# Minibinder design against a Verrucomicrobiota phosphoglycolate phosphatase

An aspartate on a loop of phosphoglycolate phosphatase from Verrucomicrobiota sits between a proline and a leucine and pairs with both a lysine and an arginine of the starting minibinder. All structures and binding effects described here come from computation, not experiment.

Target sequence: MIFFVSQFRNIIFDWSGTLVDDLSPVVDATNKVLIHYGKSPLTRNEFCDSFCLPFVNFYKSVLPGISMIELEDMYTHFFDKSDELVEVLPGAKGLLDFCKESGLRVFLLSSIKDEHYRRQSEHLNLNIYFEKVYTEALDKRIRIKSMIDECTLNPQETIFVGDMQHDIEAGHCAEVFTVAVLGGYNSQEKLLESDPDLVIDNLFQLSDYLSENTR

Starting binder: MSPYVRVFRLIRRLPPEQRPEAFRALAEIKLAVRAARRRGGRSRRRAEDLEAFIRDPEAFLRYLLRRIARR

Backbone model:
């Protein structure tokens, strides 16, 4: 029997909904864009039920015909003006500390705008954990393959942790081990459709799995 | 729907103290199946037989729980 934790040398994290809770400012900015175009705002639950990545596909469904340049400018304006908070998710710092102490190579792969990542990660003191950061990944299924090549990662020794169907699909495309985190953007039902290798309720559970030795 | 998803849902209905070990065992089987497929030959065929068995998720869950109990 192969021990799960002894196999892995690399871990890739998503940002939003995985390490941080940024849902409030994201929903706030999204709703201001929707209202600008005469659409009804979404509740938090409605947003999580309908939002998808790549985010261009979400906006094509809710605002067909919108220019992506126009969308990005308006969204960024409203996001930068939002008073909503971004918070570290419970267990994120402890997990990142464990990964570093265990000698795992730690990476970030996110669709977040680079400027927003830099401000959030510096404010939250999380920027210090990542060997390399890949932001503005419009399609993670493509970007993860270049990350693996550029960072010389062995996919068989690599974990990808995310909270959305798109993250799990990206991990499968690169043949890495996939961990789905509940409580972020996607529901359990939507995540299970992508067939993740492991599902966790919170980041403390992943710390437990990684710290355990089956032999 | 993937057979693994059906088994996952059954594990979620187990008593909470049994769930972590069951999820770990399921993940280990998925890893072993993928590794066996890459090796090919007899290893691939055995992995494919196990996946065919997973199509009966209650039978597979009983198999998984027996495997855990032997640890």

That aspartate is the target's Asp197, and its loop also carries Asp195 and Pro196. Nearby, the target's Phe177, Leu192, Leu198 and Val199 offer hydrophobic surface. The binder meets this site mainly with its first two helices. Each trial makes one or more swaps in the parent, the best design so far.

## Trial 1: F8Y

The binder's Phe8, in helix 1, rests against the target's Gln188, Leu192 and Val199. With tyrosine there, predicted binding is essentially unchanged, and the parent stays.

Tyr8 hydrogen-bonds to the target's Asp195 and the backbone of Pro196, while the binder's Val5 loses contact with Leu192. The new bonds may only repay the cost of burying a hydroxyl and disturbing nearby packing.

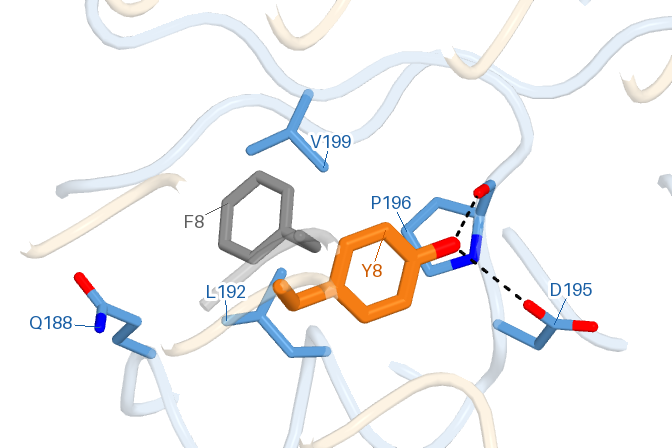
F8Y beside the target's Leu192, Asp195, Pro196 and Val199, with the old side chain gray, the new one orange and target residues blue. Each close-up shows one of several predicted models, with close polar atoms joined by dashes; the discussion ignores those that don't recur across predictions.

## Trial 2: S2N + E28D + R34Y + R38H

The binder's Ser2 grazes the target's Asp195. In helix 2, Glu28 touches the target's Met1, Arg34 forms a salt bridge with Asp197, and Arg38 lies against Gln156. Together the swaps bring a large predicted loss and are dropped.

The variant has no reliable placement on the target. Removing the charge that pairs with Asp197 is a plausible cause, but no swap can be singled out.

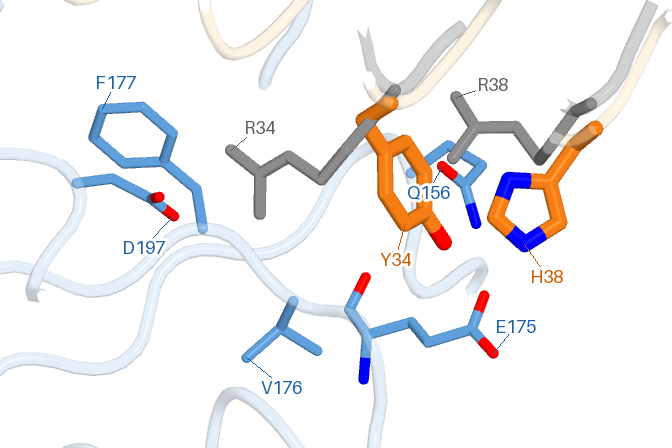
R34Y and R38H, overlaid on the parent's pose, near the target's Gln156, Phe177 and Asp197.

## Trial 3: E28D

This trial only shortens the binder's Glu28, which touches the target's Met1. The swap is predicted to strengthen binding, and the variant becomes the parent.

Asp28 hydrogen-bonds to the target's Tyr209, which gives up its bond to the backbone of the binder's Pro20. The binder's Val5 and Phe8 also gain contact with Asp195. The shorter, less flexible side chain probably holds its carboxylate at a good distance from the tyrosine hydroxyl.

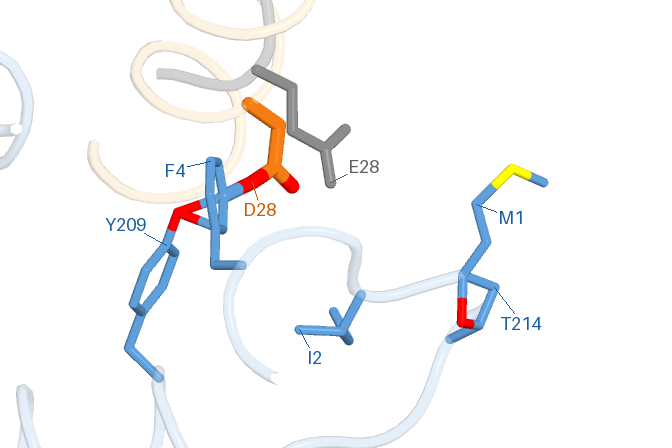
E28D with the target's Met1, Phe4 and Tyr209.

## Trial 4: F8W

In the new parent, the binder's Phe8 sits against the target's Leu192, Asp195, Pro196 and Val199. Tryptophan is predicted to bind far worse and is not kept.

Trp8 leaves Asp195 and Pro196 for Leu182 and Gln188, and the binder's Arg9 loses its salt bridge with the target's Glu193. The indole seems too bulky to fit without unsettling helix 1.

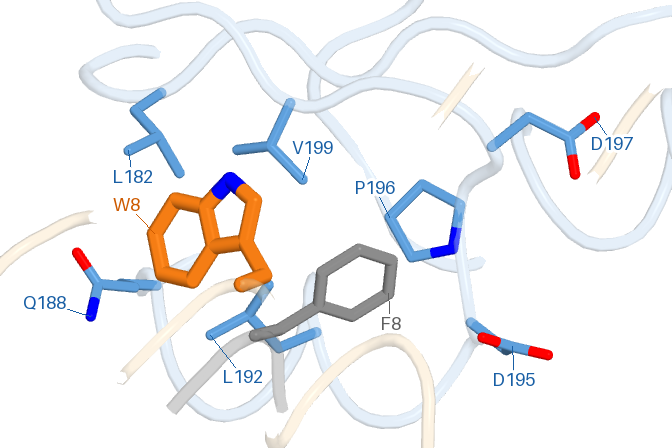
F8W among the target's Leu182, Gln188, Leu192, Pro196 and Val199.

## Trial 5: F8L + E21K + R24P + D28P

Besides Phe8 on the target's Leu192 patch, this trial changes the binder's Glu21, which has no stable partner; Arg24, which touches Tyr209 and pairs with Glu212; and Asp28, bonded to Tyr209. Predicted binding stays about level, so the parent remains.

Leu8 retains Asp195 and Pro196, and Lys21 finds no partner. Pro24 contacts the target's Leu198 and Tyr209, Pro28 touches Met1, and Pro20 regains its backbone bond to Tyr209. Prolines usually strain a helix, so the new contacts may be masking a cost.

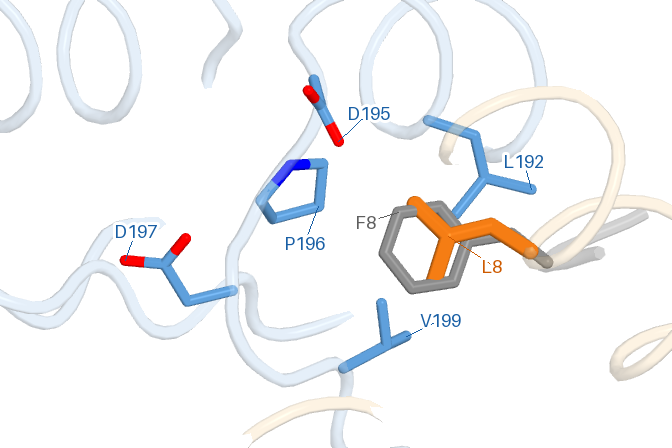
F8L with the target's Leu192, Asp195, Pro196 and Val199.

## Trial 6: V5E + F23Y + L31R + R71A

The binder's Val5 lies on the target's Leu192, Glu193 and Asp195, Phe23 on Val199, and Leu31 on the target's Phe8 and Phe177. The terminal Arg71 makes no lasting contact. This set is predicted to weaken binding sharply and is discarded.

No dependable pose emerges. Glu5 would put an acid beside acids, and Arg31 a charge on an aromatic patch; either could be responsible.

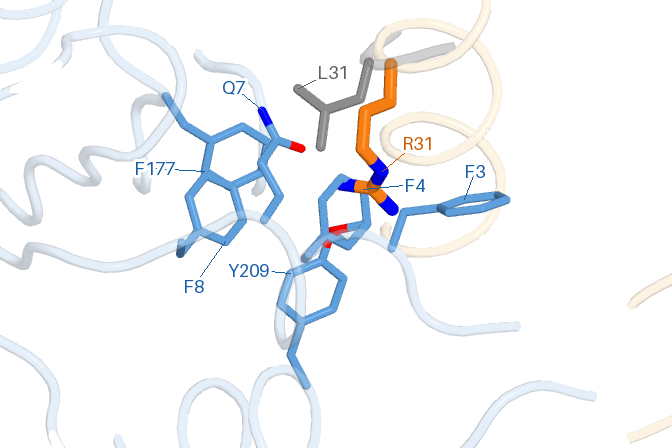
L31R, overlaid on the parent's pose, near the target's Phe4, Phe8 and Phe177.

## Trial 7: S2D

Ser2, in the binder's opening loop, now hydrogen-bonds to the target's Asp195. Aspartate gives a predicted loss, and serine stays.

Asp2 sits close to Asp195, so a hydrogen bond has likely been traded for repulsion between carboxylates.

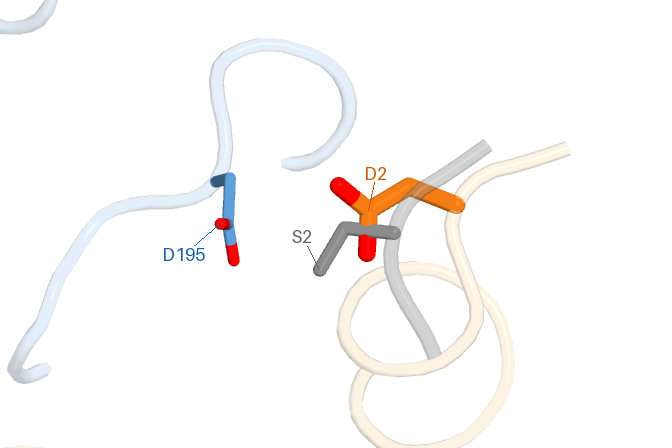
S2D next to the target's Asp195.

## Trial 8: R12H

From helix 1, the binder's Arg12 touches the target's Leu182, hydrogen-bonds to Gln188 and forms a salt bridge with Asp201. The histidine variant is predicted to bind much worse and is set aside.

His12 keeps only the Gln188 bond. The binder's Ser2 and Val5 also lose their hold on Asp195, and Arg9 its bridge to Glu193. The damage may therefore reflect a poorly seated helix as well as the missing charge.

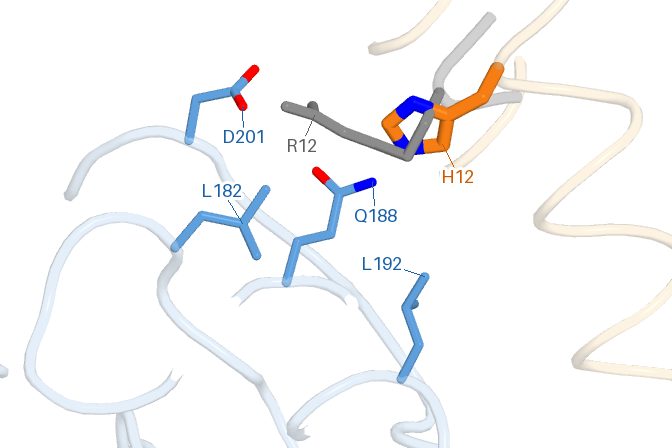
R12H with the target's Leu182, Gln188 and Asp201.

## Trial 9: F23Y

The binder's Phe23, in helix 2, leans on the target's Val199. Adding a hydroxyl makes little predicted difference, and the parent is retained.

Tyr23 makes the same contact, suggesting that the ring does the work and the hydroxyl is merely tolerated.

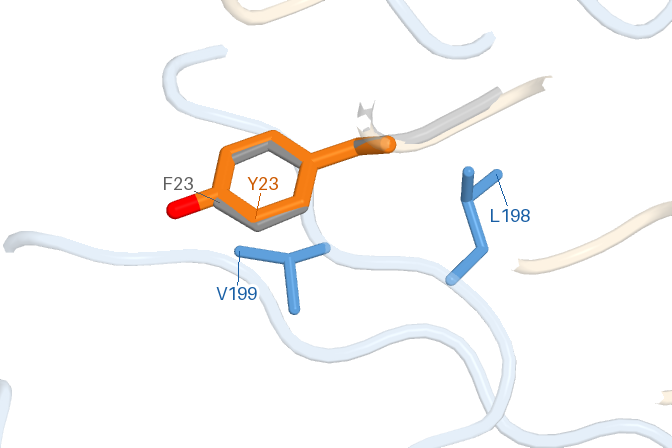
F23Y beside the target's Leu198 and Val199.

## Trial 10: F23Y + D28E + L31R + E48W

The binder's Phe23 touches the target's Val199, Asp28 bonds to Tyr209, and Leu31 covers the target's Phe8 and Phe177. Glu48, in helix 3, has no steady partner. The result is a large predicted loss, and nothing carries forward.

The binder shifts. Tyr23 gains a hydrogen bond to Asp201, but Glu28 leaves Tyr209 for Met1 and Phe3, and Arg31 moves to Phe4. Trp48 makes no stable contact. Since F23Y alone is neutral, suspicion falls on the reversal at 28 and on L31R, which also appears in trial 6.

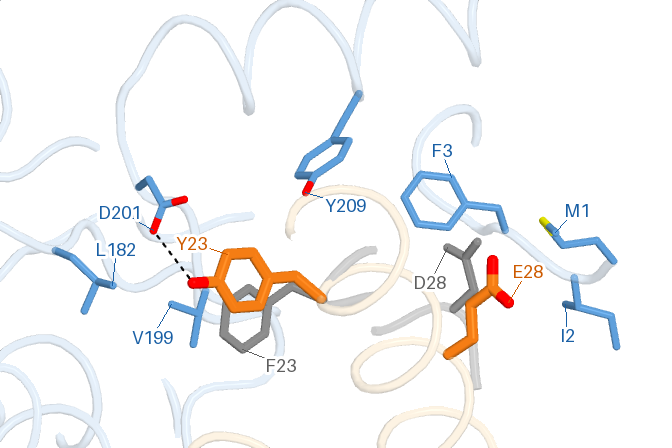
F23Y and D28E with the target's Met1, Phe3, Val199, Asp201 and Tyr209.

## Trial 11: K30V

The binder's Lys30 reaches from helix 2 to form salt bridges with the target's Asp195 and Asp197 and a hydrogen bond to the Pro196 backbone. Valine is predicted to weaken binding greatly, so lysine stays.

The variant cannot be placed with confidence. Valine has neither the reach nor the charge to engage the acidic loop, and this isolated swap points to position 30 as an anchor.

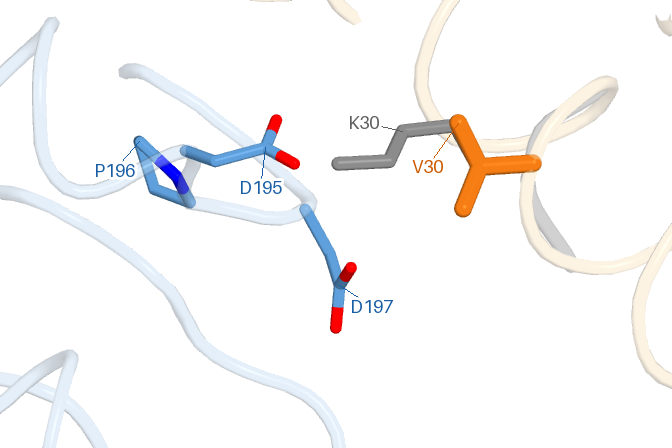
K30V, overlaid on the parent's pose, facing the target's Asp195, Pro196 and Asp197.

## Trial 12: S2E + F23R + A27R + K30R

The binder's Ser2 bonds to the target's Asp195, Phe23 touches Val199, Ala27 nestles against Phe177 and Leu198, and Lys30 holds the acidic loop. The combination is predicted to bind far worse and is dropped.

The binder adopts a different pose. Glu2 has no partner, Arg23 meets His172 and Asp195, Arg27 pairs with Asp195, and Arg30 bonds to the backbone of Pro196 and Asp197. Long, charged side chains at 23 and 27 probably cannot fit the original hydrophobic sites, though these swaps are not tested separately.

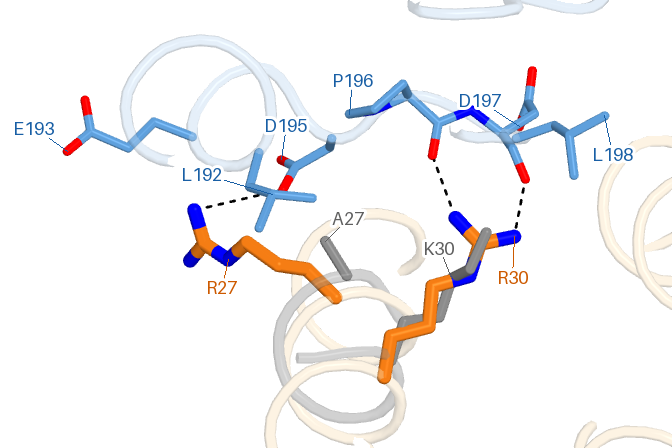
K30R and A27R, with the parent overlaid on the new pose, near the target's Asp195, Pro196, Asp197 and Leu198.

## Trial 13: A27S

The binder's Ala27 puts its methyl against the target's Phe177 and Leu198. Serine brings a predicted loss and is not adopted.

Ser27 hydrogen-bonds to the Asp197 backbone and keeps Leu198, but loses Phe177. The binder's Phe8 also leaves Asp195 and Pro196. This snug spot appears to value nonpolar contact over an extra hydrogen bond.

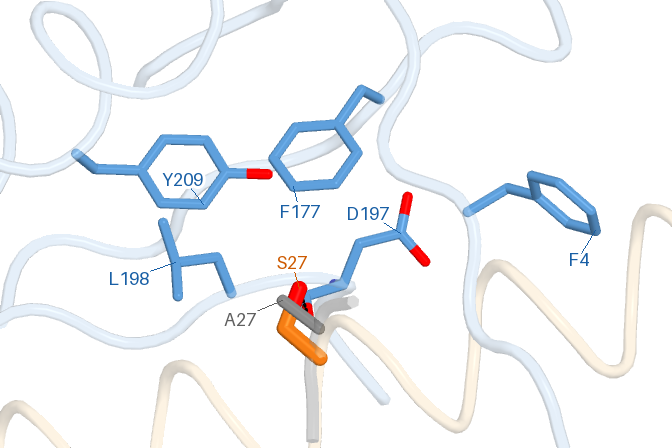
A27S among the target's Phe177, Asp197 and Leu198.

## Trial 14: F8A

This swap removes the binder's Phe8 ring from the target's Leu192, Asp195, Pro196 and Val199. The variant is predicted to bind better and becomes the parent.

Ala8 only brushes Leu192, and several other contacts disappear, including the salt bridge from the binder's Lys30 to Asp197. The contacts do not explain the gain. Relief of crowding is possible, given how tryptophan fares.

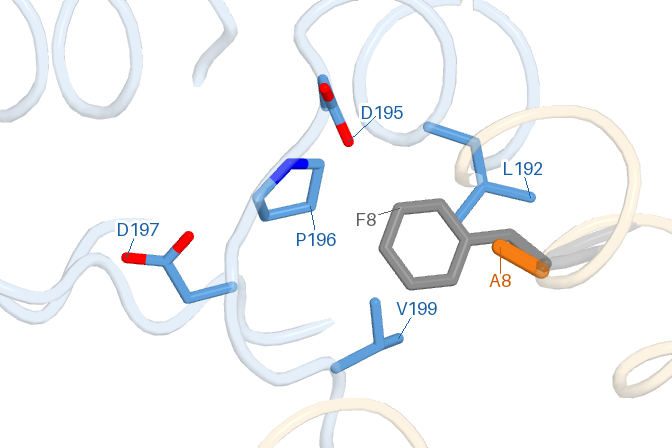
F8A with the target's Leu192, Asp195, Pro196 and Val199.

## Trial 15: R12A + R24Q + K30R + A36G

The binder's Arg12 engages the target's Leu182, Gln188 and Asp201, and Arg24 engages Tyr209 and Glu212. Lys30 touches the acidic loop but now bridges only to Asp195, while Ala36 has no stable contact. The set yields a predicted gain and is carried forward.

Arg30 forms salt bridges with both Asp195 and Asp197 and keeps the Pro196 backbone bond. Ala12 skims Gln188 and Leu192, Gln24 stays on Tyr209, and Gly36 finds no partner. Arginine's broad guanidinium may span the loop better, but the credit belongs to the group. The bridges to Asp201 and Glu212 appear dispensable here, so lost charge alone may not explain R12H.

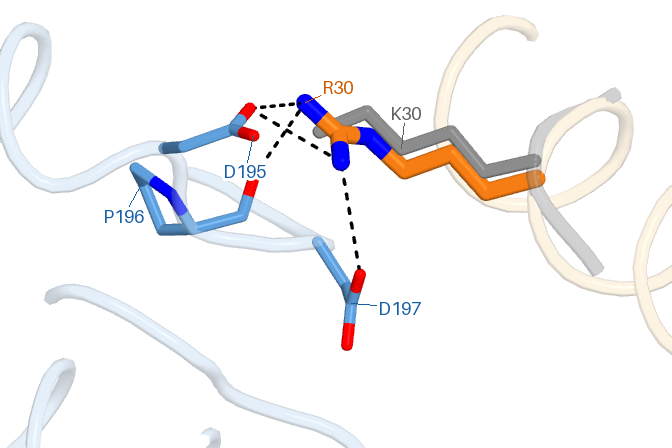
K30R facing the target's Asp195, Pro196 and Asp197.

## The resulting design

The trial 15 variant is the best overall, carrying F8A + R12A + R24Q + E28D + K30R + A36G. It is predicted to bind far better than the start, with a confidently modelled interface.

Final binder: MSPYVRVARLIARLPPEQRPEAFQALADIRLAVRAGRRRGGRSRRRAEDLEAFIRDPEAFLRYLLRRIARR

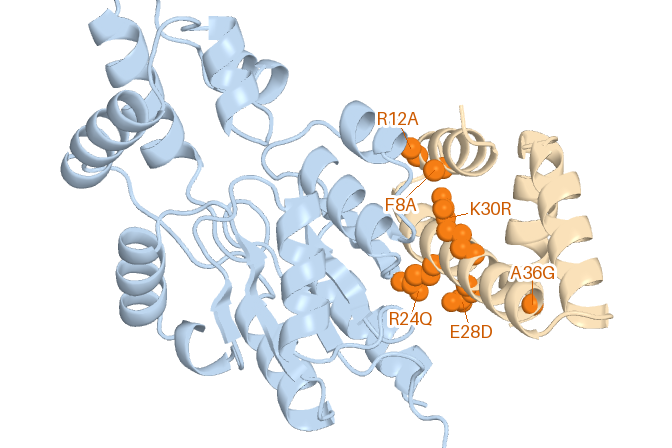
The whole final complex, with the target pale blue, the binder pale orange and side chains that differ from the start as orange spheres.

## What this target wants

The predictions favor a long, basic side chain at binder position 30, facing the target's Asp195, Pro196 and Asp197. In the final model, the binder's Arg34 adds a bridge to Asp197, Ser2 bonds to Asp195 and Arg9 pairs with Glu193, though the arginines at 9 and 34 are never changed alone.

Along binder helix 2, they favor an aromatic ring at 23 on the target's Val199, alanine at 27 against Phe177 and Leu198, and aspartate over glutamate at 28 for Tyr209. Leucine at 31 is worth keeping on the target's Phe8 and Phe177, although that evidence comes from combined swaps. In helix 1, alanine is favored at 8 and is acceptable at 12 within the final combination.

The predictions argue against an acid at binder position 2, tryptophan at 8, histidine at 12, polar side chains at 27 and a short, uncharged residue at 30. Extra contacts do not by themselves improve predicted binding at this site.